# Side-chain changes in a minibinder against RepL

The target is a bacterial plasmid replication protein containing a RepL domain, and the sequence here may be just one domain of it. The site is mostly helical, with flanking loops, and mixes hydrophobic and polar side chains.

Target: MLDKEIFVEVPNEETGEIQQYLLTPAKKRKVYKGDWVMMFQEGLTHVAKLNLKGETLRVYMILLAKLDYENWLRVRQQDIADELNIKKQAVSRAIKELFEHGILVKGPKVGASNTYRLDPSFAFRGRDKNLEQVRKEVKHLKIIK

Starting binder, 75 residues: SKKELKKEALKIAKKLVKEDGAENDPDLQNFFKDFENGEDFETFVKKAMKLFDKFEKKGKRKVLTAIVILVQVAQ

Predicted starting complex, target first:
């Protein structure tokens, strides 16, 4: 039985141009495995050597627990402080240390919320096919600031 | 593979714990077993937080680093 191709037409509300999107039933795709194991091993070794302060390690652990897809973190520092029962200044210092070591980068504000992004060489939450794009995006964020 | 990364992480974590003289702590040994067995991430993090508190009071920063490294990989 042959799979049917289904097209969905979506107008661009700004230009009025019609874009066609191909919707297909589930296809088996060849998954390219990048060998990211060596990158992650280097990230592990790096963290082991950094001798991060205890308060930084505690904040880092909560950030890892809150990691969203494509390594986004949408968190308020006060909420982290409340959860850990520490002062906001301690959270701020911890995040600054993570910035200094390139583990975390600052993202744009969304409403009143700060955003951050974890460098994917340390951990990655997302689809394997998106890892390289997230890596490039984080690299660009580091260059800007 | 993830399995290879977990083996490397556990090797690093055990080395750090040994350097702080805590290699025989039964809570750490159980934590390593839970990591190897692929315990549910949320549950694993809760255990990590308790274990972190224990060793922070003892000033064992390398143990703290080891705990966080395993959480990092368990993600």
């Amino acid at each position: 039985m042959l799979d049917k191709e289904i097209f969905v037409e979506v107008p661009n509300e700004e230009t009025g141009e019609i874009q066609q999107y191909l919707l297909t039933p589930a296809k088996k795709r060849k998954v390219y495995k990048g060998d990211w194991v060596m990158m992650f091993q280097e990230g592990l070794t790096h963290v082991a050597k950094l001798n991060l302060k205890g308060e930084t390690l505690r904040v880092y652990m909560i950030l890892l627990a809150k990691l969203d897809y494509e390594n986004w973190l949408r968190v308020r520092q006060q909420d982290i402080a409340d959860e850990l029962n520490i002062k906001k200044q301690a959270v701020s210092r911890a995040i600054k240390e993570l910035f200094e070591h390139g583990i975390l980068v600052k993202g744009p504000k969304v409403g009143a919320s700060n955003t951050y992004r974890l460098d994917p060489s340390f951990a990655f939450r997302g689809r394997d096919k998106n890892l390289e794009q997230v890596r490039k995006e984080v690299k660009h964020l580091k260059i800007i600031k | 593979s993830k399995k290879e990364l977990k083996k490397e992480a556990l090797k690093i974590a055990k080395k750090l714990v040994k350097e702080d003289g805590a290699e025989n702590d039964p809570d750490l040994q159980n934590f390593f077993k839970d990591f190897e067995n692929g315990e549910d991430f949320e549950t694993f993090v809760k255990k990590a937080m308790k274990l972190f508190d224990k060793f922070e009071k003892k000033g064992k920063r390398k143990v703290l680093t080891a705990i966080v490294i395993l959480v990092q990989v368990a993600q």

All structures and binding outcomes here come from prediction, not experiment. Each variant is built on the working design, the best so far, and compared with it.

## E56W + L64F

Binder Glu56, in helix 3, forms a salt bridge with target Arg58, while binder Leu64, in helix 4, grazes target Gly54 and Leu57. With both made aromatic, predicted binding is greatly reduced and no reliable complex emerges. Lost charge pairing or added bulk could be responsible.

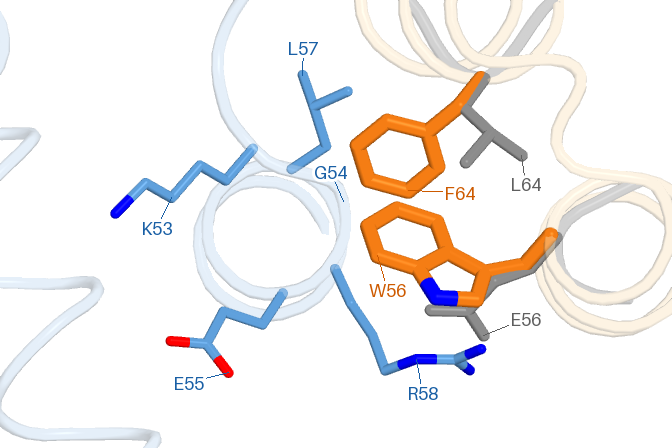
E56W + L64F overlaid on the earlier pose near target Gly54, Leu57 and Arg58, with old side chains gray, new ones orange and target residues blue. In every panel, a dashed line is a polar contact in that particular model; some don't hold up in repeat predictions, and the text doesn't count them.

## T65W + I67V

In binder helix 4, Thr65 rests against target Val47 and Ile67 brushes target Met61. Computed binding drops steeply, leaving the docking uncertain. Tryptophan may not fit a threonine's space, though the accompanying change could also matter.

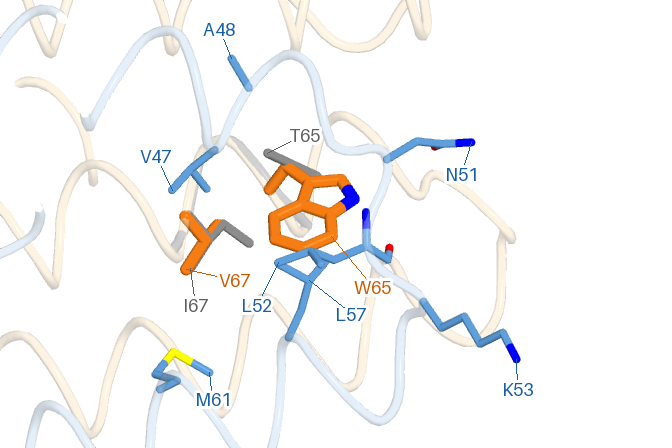
T65W + I67V overlaid on the earlier pose near target Val47 and Met61.

## L5M + Q72F

Binder Leu5, in helix 1, contacts target Phe40 and Gln41. Binder Gln72, in helix 4, touches target Leu64 and Phe122 and hydrogen-bonds to target Tyr60 and the Phe122 backbone. The pair is expected to reduce affinity sharply, and the binder cannot be placed reliably. Phenylalanine cannot make those hydrogen bonds, a plausible cause that is not separated from L5M.

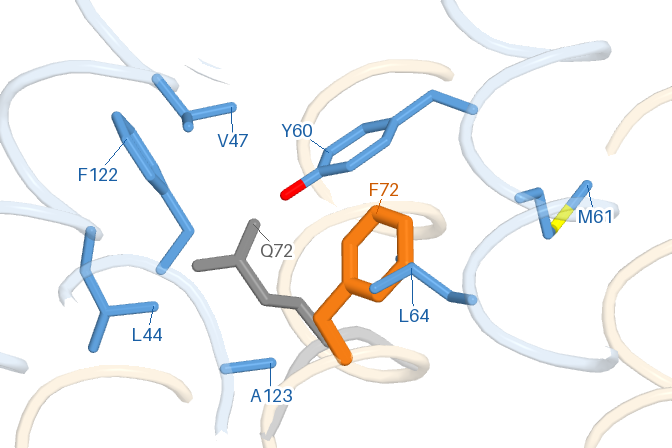
Q72F overlaid on the earlier pose near target Tyr60, Leu64 and Phe122.

## Q75A

The binder's last residue, Gln75, lies against target Leu67. With alanine there, predicted binding falls a long way. Ala75 only skims target Leu64, Ala123 and Phe124, and contacts rearrange elsewhere, including loss of binder Arg61's hydrogen bond to the target Asn51 backbone. A methyl group is probably too short to secure this end.

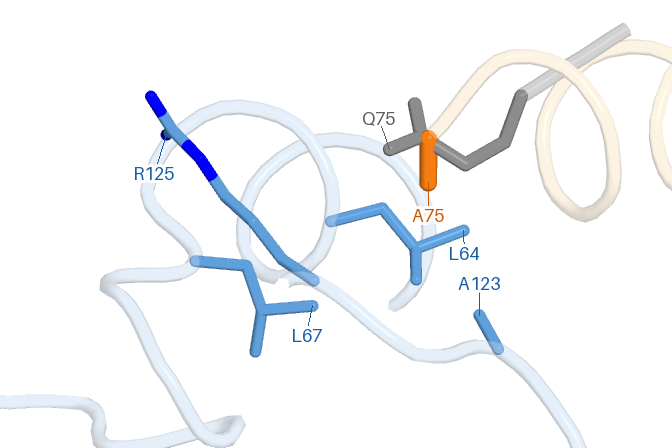
Q75A beside target Leu64, Leu67 and Ala123.

## I12V + L64A

Binder Ile12, in helix 1, meets target Leu44, and binder Leu64 lightly contacts target Gly54 and Leu57. Shortening both scores far below the working design in predicted binding, with no dependable placement. Either change might leave a gap in the hydrophobic packing.

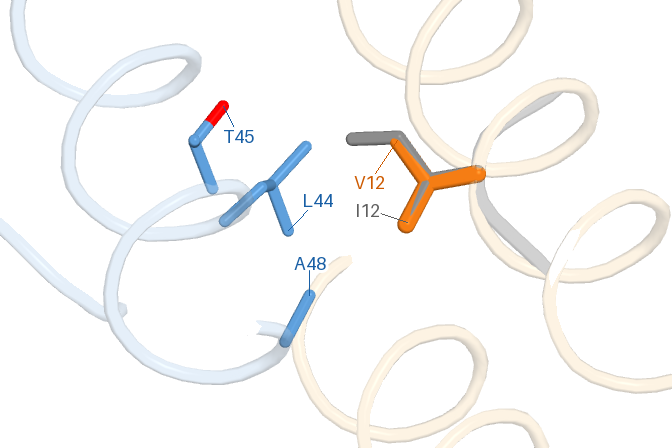
I12V overlaid on the earlier pose near target Leu44, Thr45 and Ala48.

## E56L

Here only binder Glu56, the partner of target Arg58, is replaced. Computed binding goes down heavily and the model finds no convincing complex. Leucine is similar in size but uncharged, which suggests the salt bridge matters.

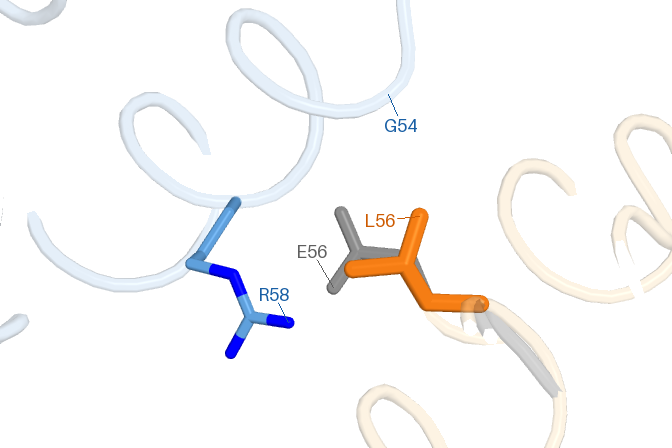
E56L overlaid on the earlier pose near target Gly54 and Arg58.

## L64I

Binder Leu64, at the fringe of target Gly54 and Leu57, becomes its isomer. Predicted binding is much reduced, and the binding mode is unresolved. Such faint contacts do not explain this. Isoleucine's branch near the backbone may disturb the helix or the binder's own packing.

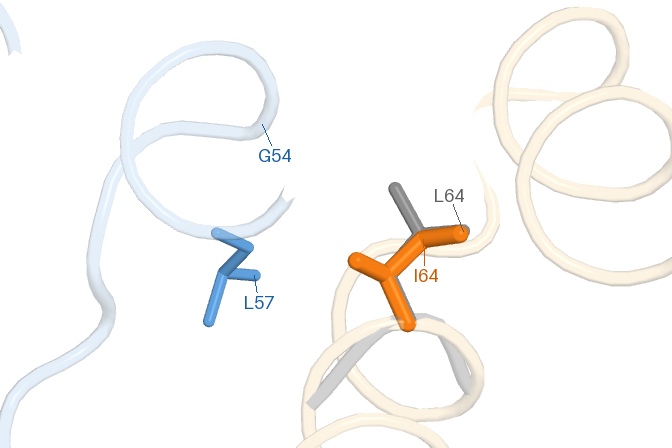
L64I overlaid on the earlier pose near target Gly54 and Leu57.

## E56Y

Tyrosine takes the place of binder Glu56, opposite target Arg58. This is expected to reduce affinity severely, and no trustworthy pose results. A ring and a hydroxyl can both interact with arginine, but apparently neither substitutes for a negative charge here.

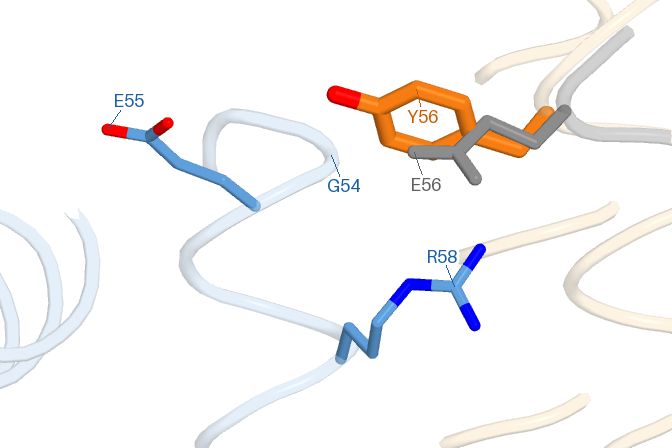
E56Y overlaid on the earlier pose near target Gly54, Glu55 and Arg58.

## R61N

Binder Arg61, in helix 4, leans on target Asn51 and hydrogen-bonds to the loop backbone at target Asn51 and Leu52. With asparagine, predicted binding is greatly improved, and this becomes the working design.

Asn61 hydrogen-bonds to target Asn51 and to the backbone of target Leu52 and Gly54. A short amide can both donate and accept hydrogen bonds, and has less flexibility to lose on binding. Removing a positive charge near target Lys53 and Arg58 may also help.

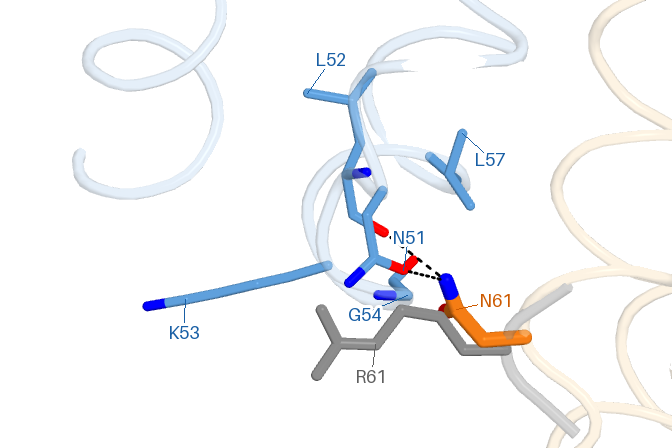
R61N beside target Asn51, Leu52 and Gly54.

## E8D + A9N

In helix 1 of the new working design, Glu8 grazes target Leu44 and Ala9 sits against it. Computed binding goes down sharply. The pose shifts: Asn9 hydrogen-bonds to target Gln41, Asp8 has no lasting contact, and binder Leu5 leaves target Phe40 and Gln41. The new hydrogen bond seems a poor trade for that packing, and both new residues are also weaker helix formers.

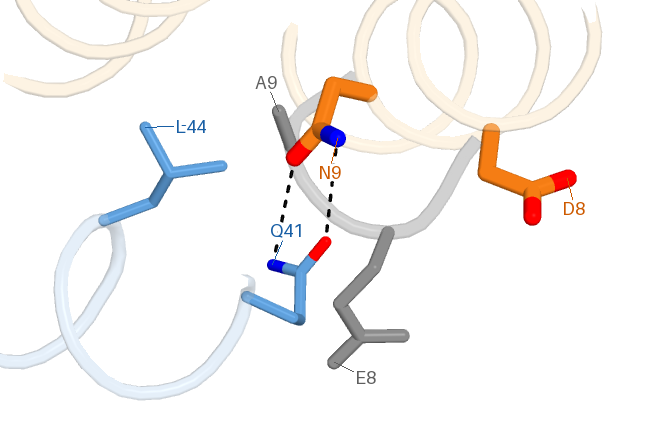
E8D + A9N beside target Gln41 and Leu44.

## E4A + E36K

Binder Glu4, in helix 1, just reaches target Val37, while binder Glu36, in helix 2, has no consistent target contact. Predicted binding is essentially unchanged, so the working design stays. Ala4 brushes target Gln41 and Lys36 remains off the interface. Both positions are probably too peripheral to matter much.

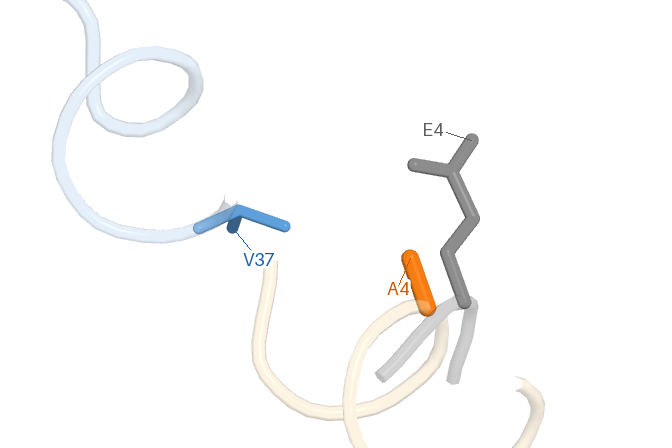
E4A beside target Val37.

## M49Q

Binder Met49, in helix 3, nestles against target Met61 and Ile62. The glutamine variant scores well below the working design in predicted binding. Gln49 makes only glancing contact with those two and target Glu83. Despite its similar length, a polar amide likely suits this greasy patch poorly.

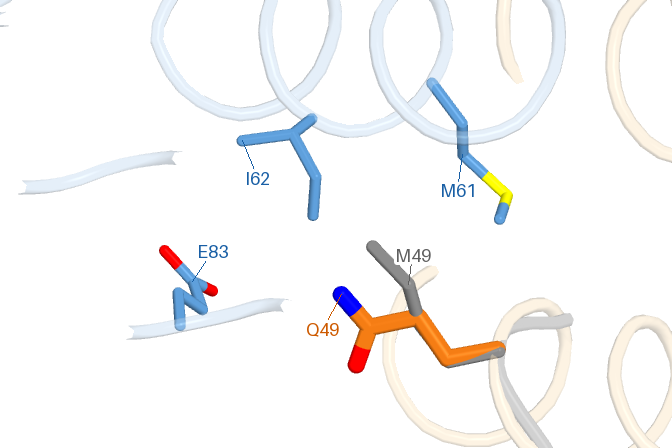
M49Q beside target Met61, Ile62 and Glu83.

## D53K

Binder Asp53, in helix 3, also forms a salt bridge with target Arg58. Reversing its charge is expected to reduce affinity drastically, and the complex is no longer predicted with confidence. Lysine presumably turns attraction into repulsion.

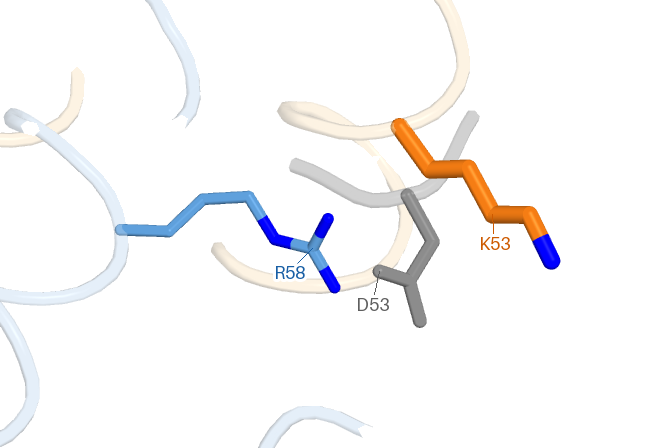
D53K beside target Arg58.

## E56D + V73A

Binder Glu56 pairs with target Arg58, and binder Val73, in helix 4, contacts target Leu44. Computed binding goes up, and both changes join R61N in the working design.

Asp56 keeps the salt bridge on a shorter side chain. Ala73 now only grazes target Leu44, while binder Gln72 gains contact with it. A less mobile acid or a better-seated helix could explain the gain, but neither change is tested alone.

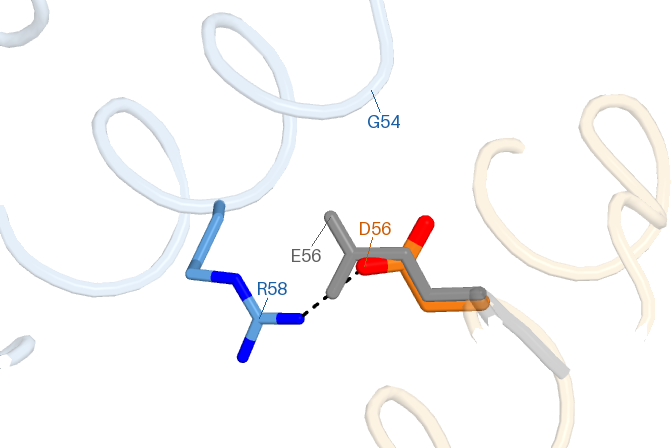
E56D beside target Gly54 and Arg58.

## V71N

Binder Val71, in helix 4, fits against target Met61 and Leu64. Asparagine leaves predicted binding much reduced. Asn71 keeps the contact with target Met61 but loses target Leu64, and its amide probably pays a price for shedding water against a nonpolar surface.

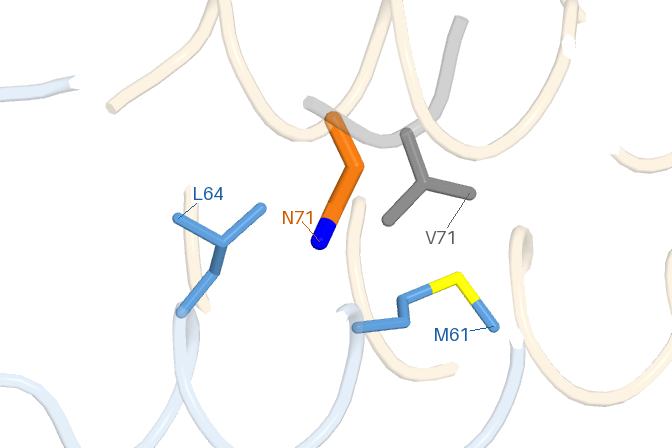
V71N beside target Met61 and Leu64.

## Q75I

Binder Gln75 now touches target Leu67 and Ala123 and hydrogen-bonds to the target Leu64 backbone. With isoleucine, computed binding holds about level, and the change is not kept. Ile75 gives up the hydrogen bond but lies against all three residues. Together with Q75A, this suggests that covering the surface matters more than polarity.

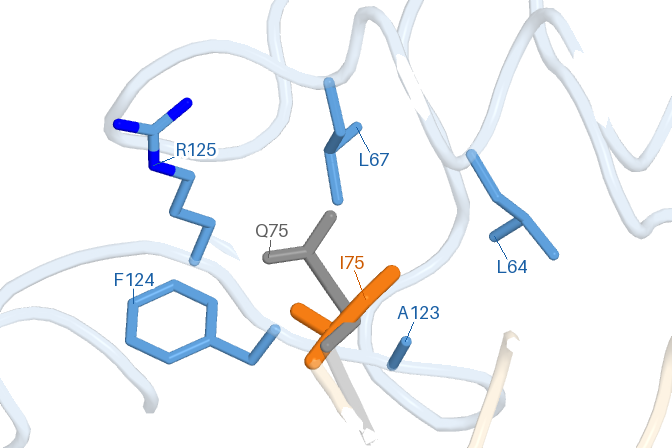
Q75I beside target Leu64, Leu67 and Ala123.

## V71F

Binder Val71, between target Met61 and Leu64, becomes aromatic. Predicted binding drops markedly. Phe71 still touches both, but despite some new contacts elsewhere, binder Ala9, Phe41 and Ile69 lose target Leu44, Ala65 and Val47, respectively. The ring may wedge the surfaces apart, so size appears to count alongside hydrophobicity.

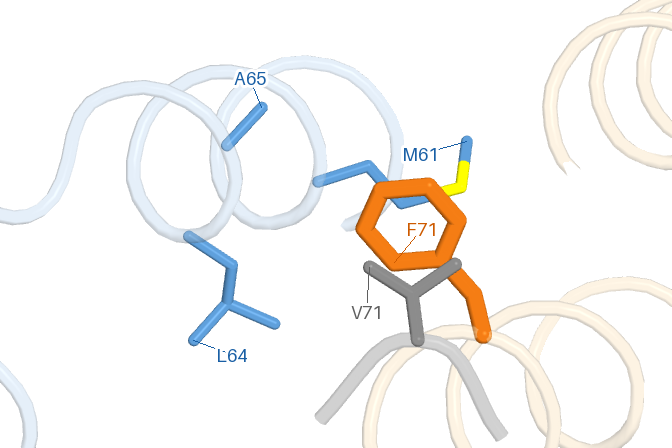
V71F beside target Met61, Leu64 and Ala65.

## A48L

Binder Ala48, in helix 3, is only just in reach of target Met61. Leucine scores far below the working design in predicted binding. Leu48 makes fuller contact with target Met61, and binder Ile69 gains target Leu44, so the contacts do not explain the loss. Crowding within the binder is one possibility.

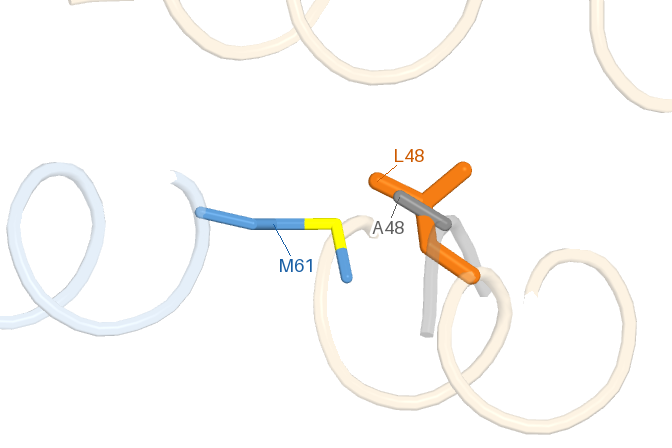
A48L beside target Met61.

## What this target wants from a binder

The best design carries E56D + R61N + V73A. Its predicted binding is far above the starting binder's, and its interface is modelled with confidence.

Final sequence: SKKELKKEALKIAKKLVKEDGAENDPDLQNFFKDFENGEDFETFVKKAMKLFDKFDKKGKNKVLTAIVILVQAAQ

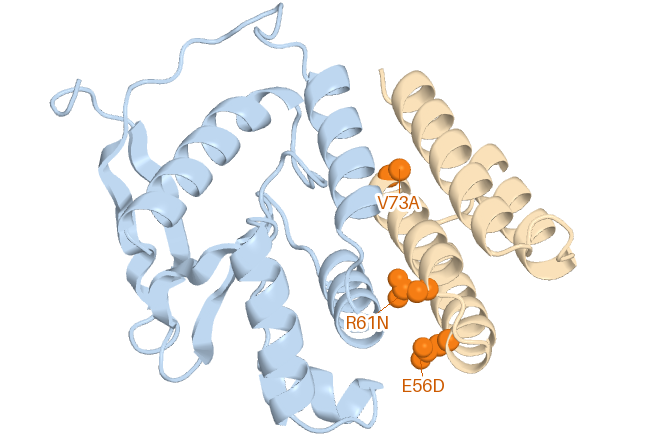
The final complex, with the target pale blue, the binder pale orange and side chains that differ from the start as orange spheres.

The predictions favor a closely fitted hydrophobic center. Binder Met49, Phe52, Val68 and Val71 surround target Met61, while binder Leu5, Ala9 and Ile12 cover target Leu44. Position 49 does better with methionine than with a polar amide, and position 71 prefers a compact nonpolar side chain. Binder Leu64 and Ala48 are best left alone despite their slight contacts.

Around that center, the models favor acids at binder positions 53 and 56 facing target Arg58, and a short amide at 61, which in the final design hydrogen-bonds to the target Leu52 backbone. Binder Gln72 retains its hydrogen bonds to target Tyr60 and the Phe122 backbone, though it is only ever changed as part of a pair. Position 75 accepts glutamine or isoleucine, but alanine seems too small.

The changes to avoid, by these predictions, are removing or reversing the charges opposite target Arg58, putting polar groups on the hydrophobic patch, and adding bulk where the fit is already close.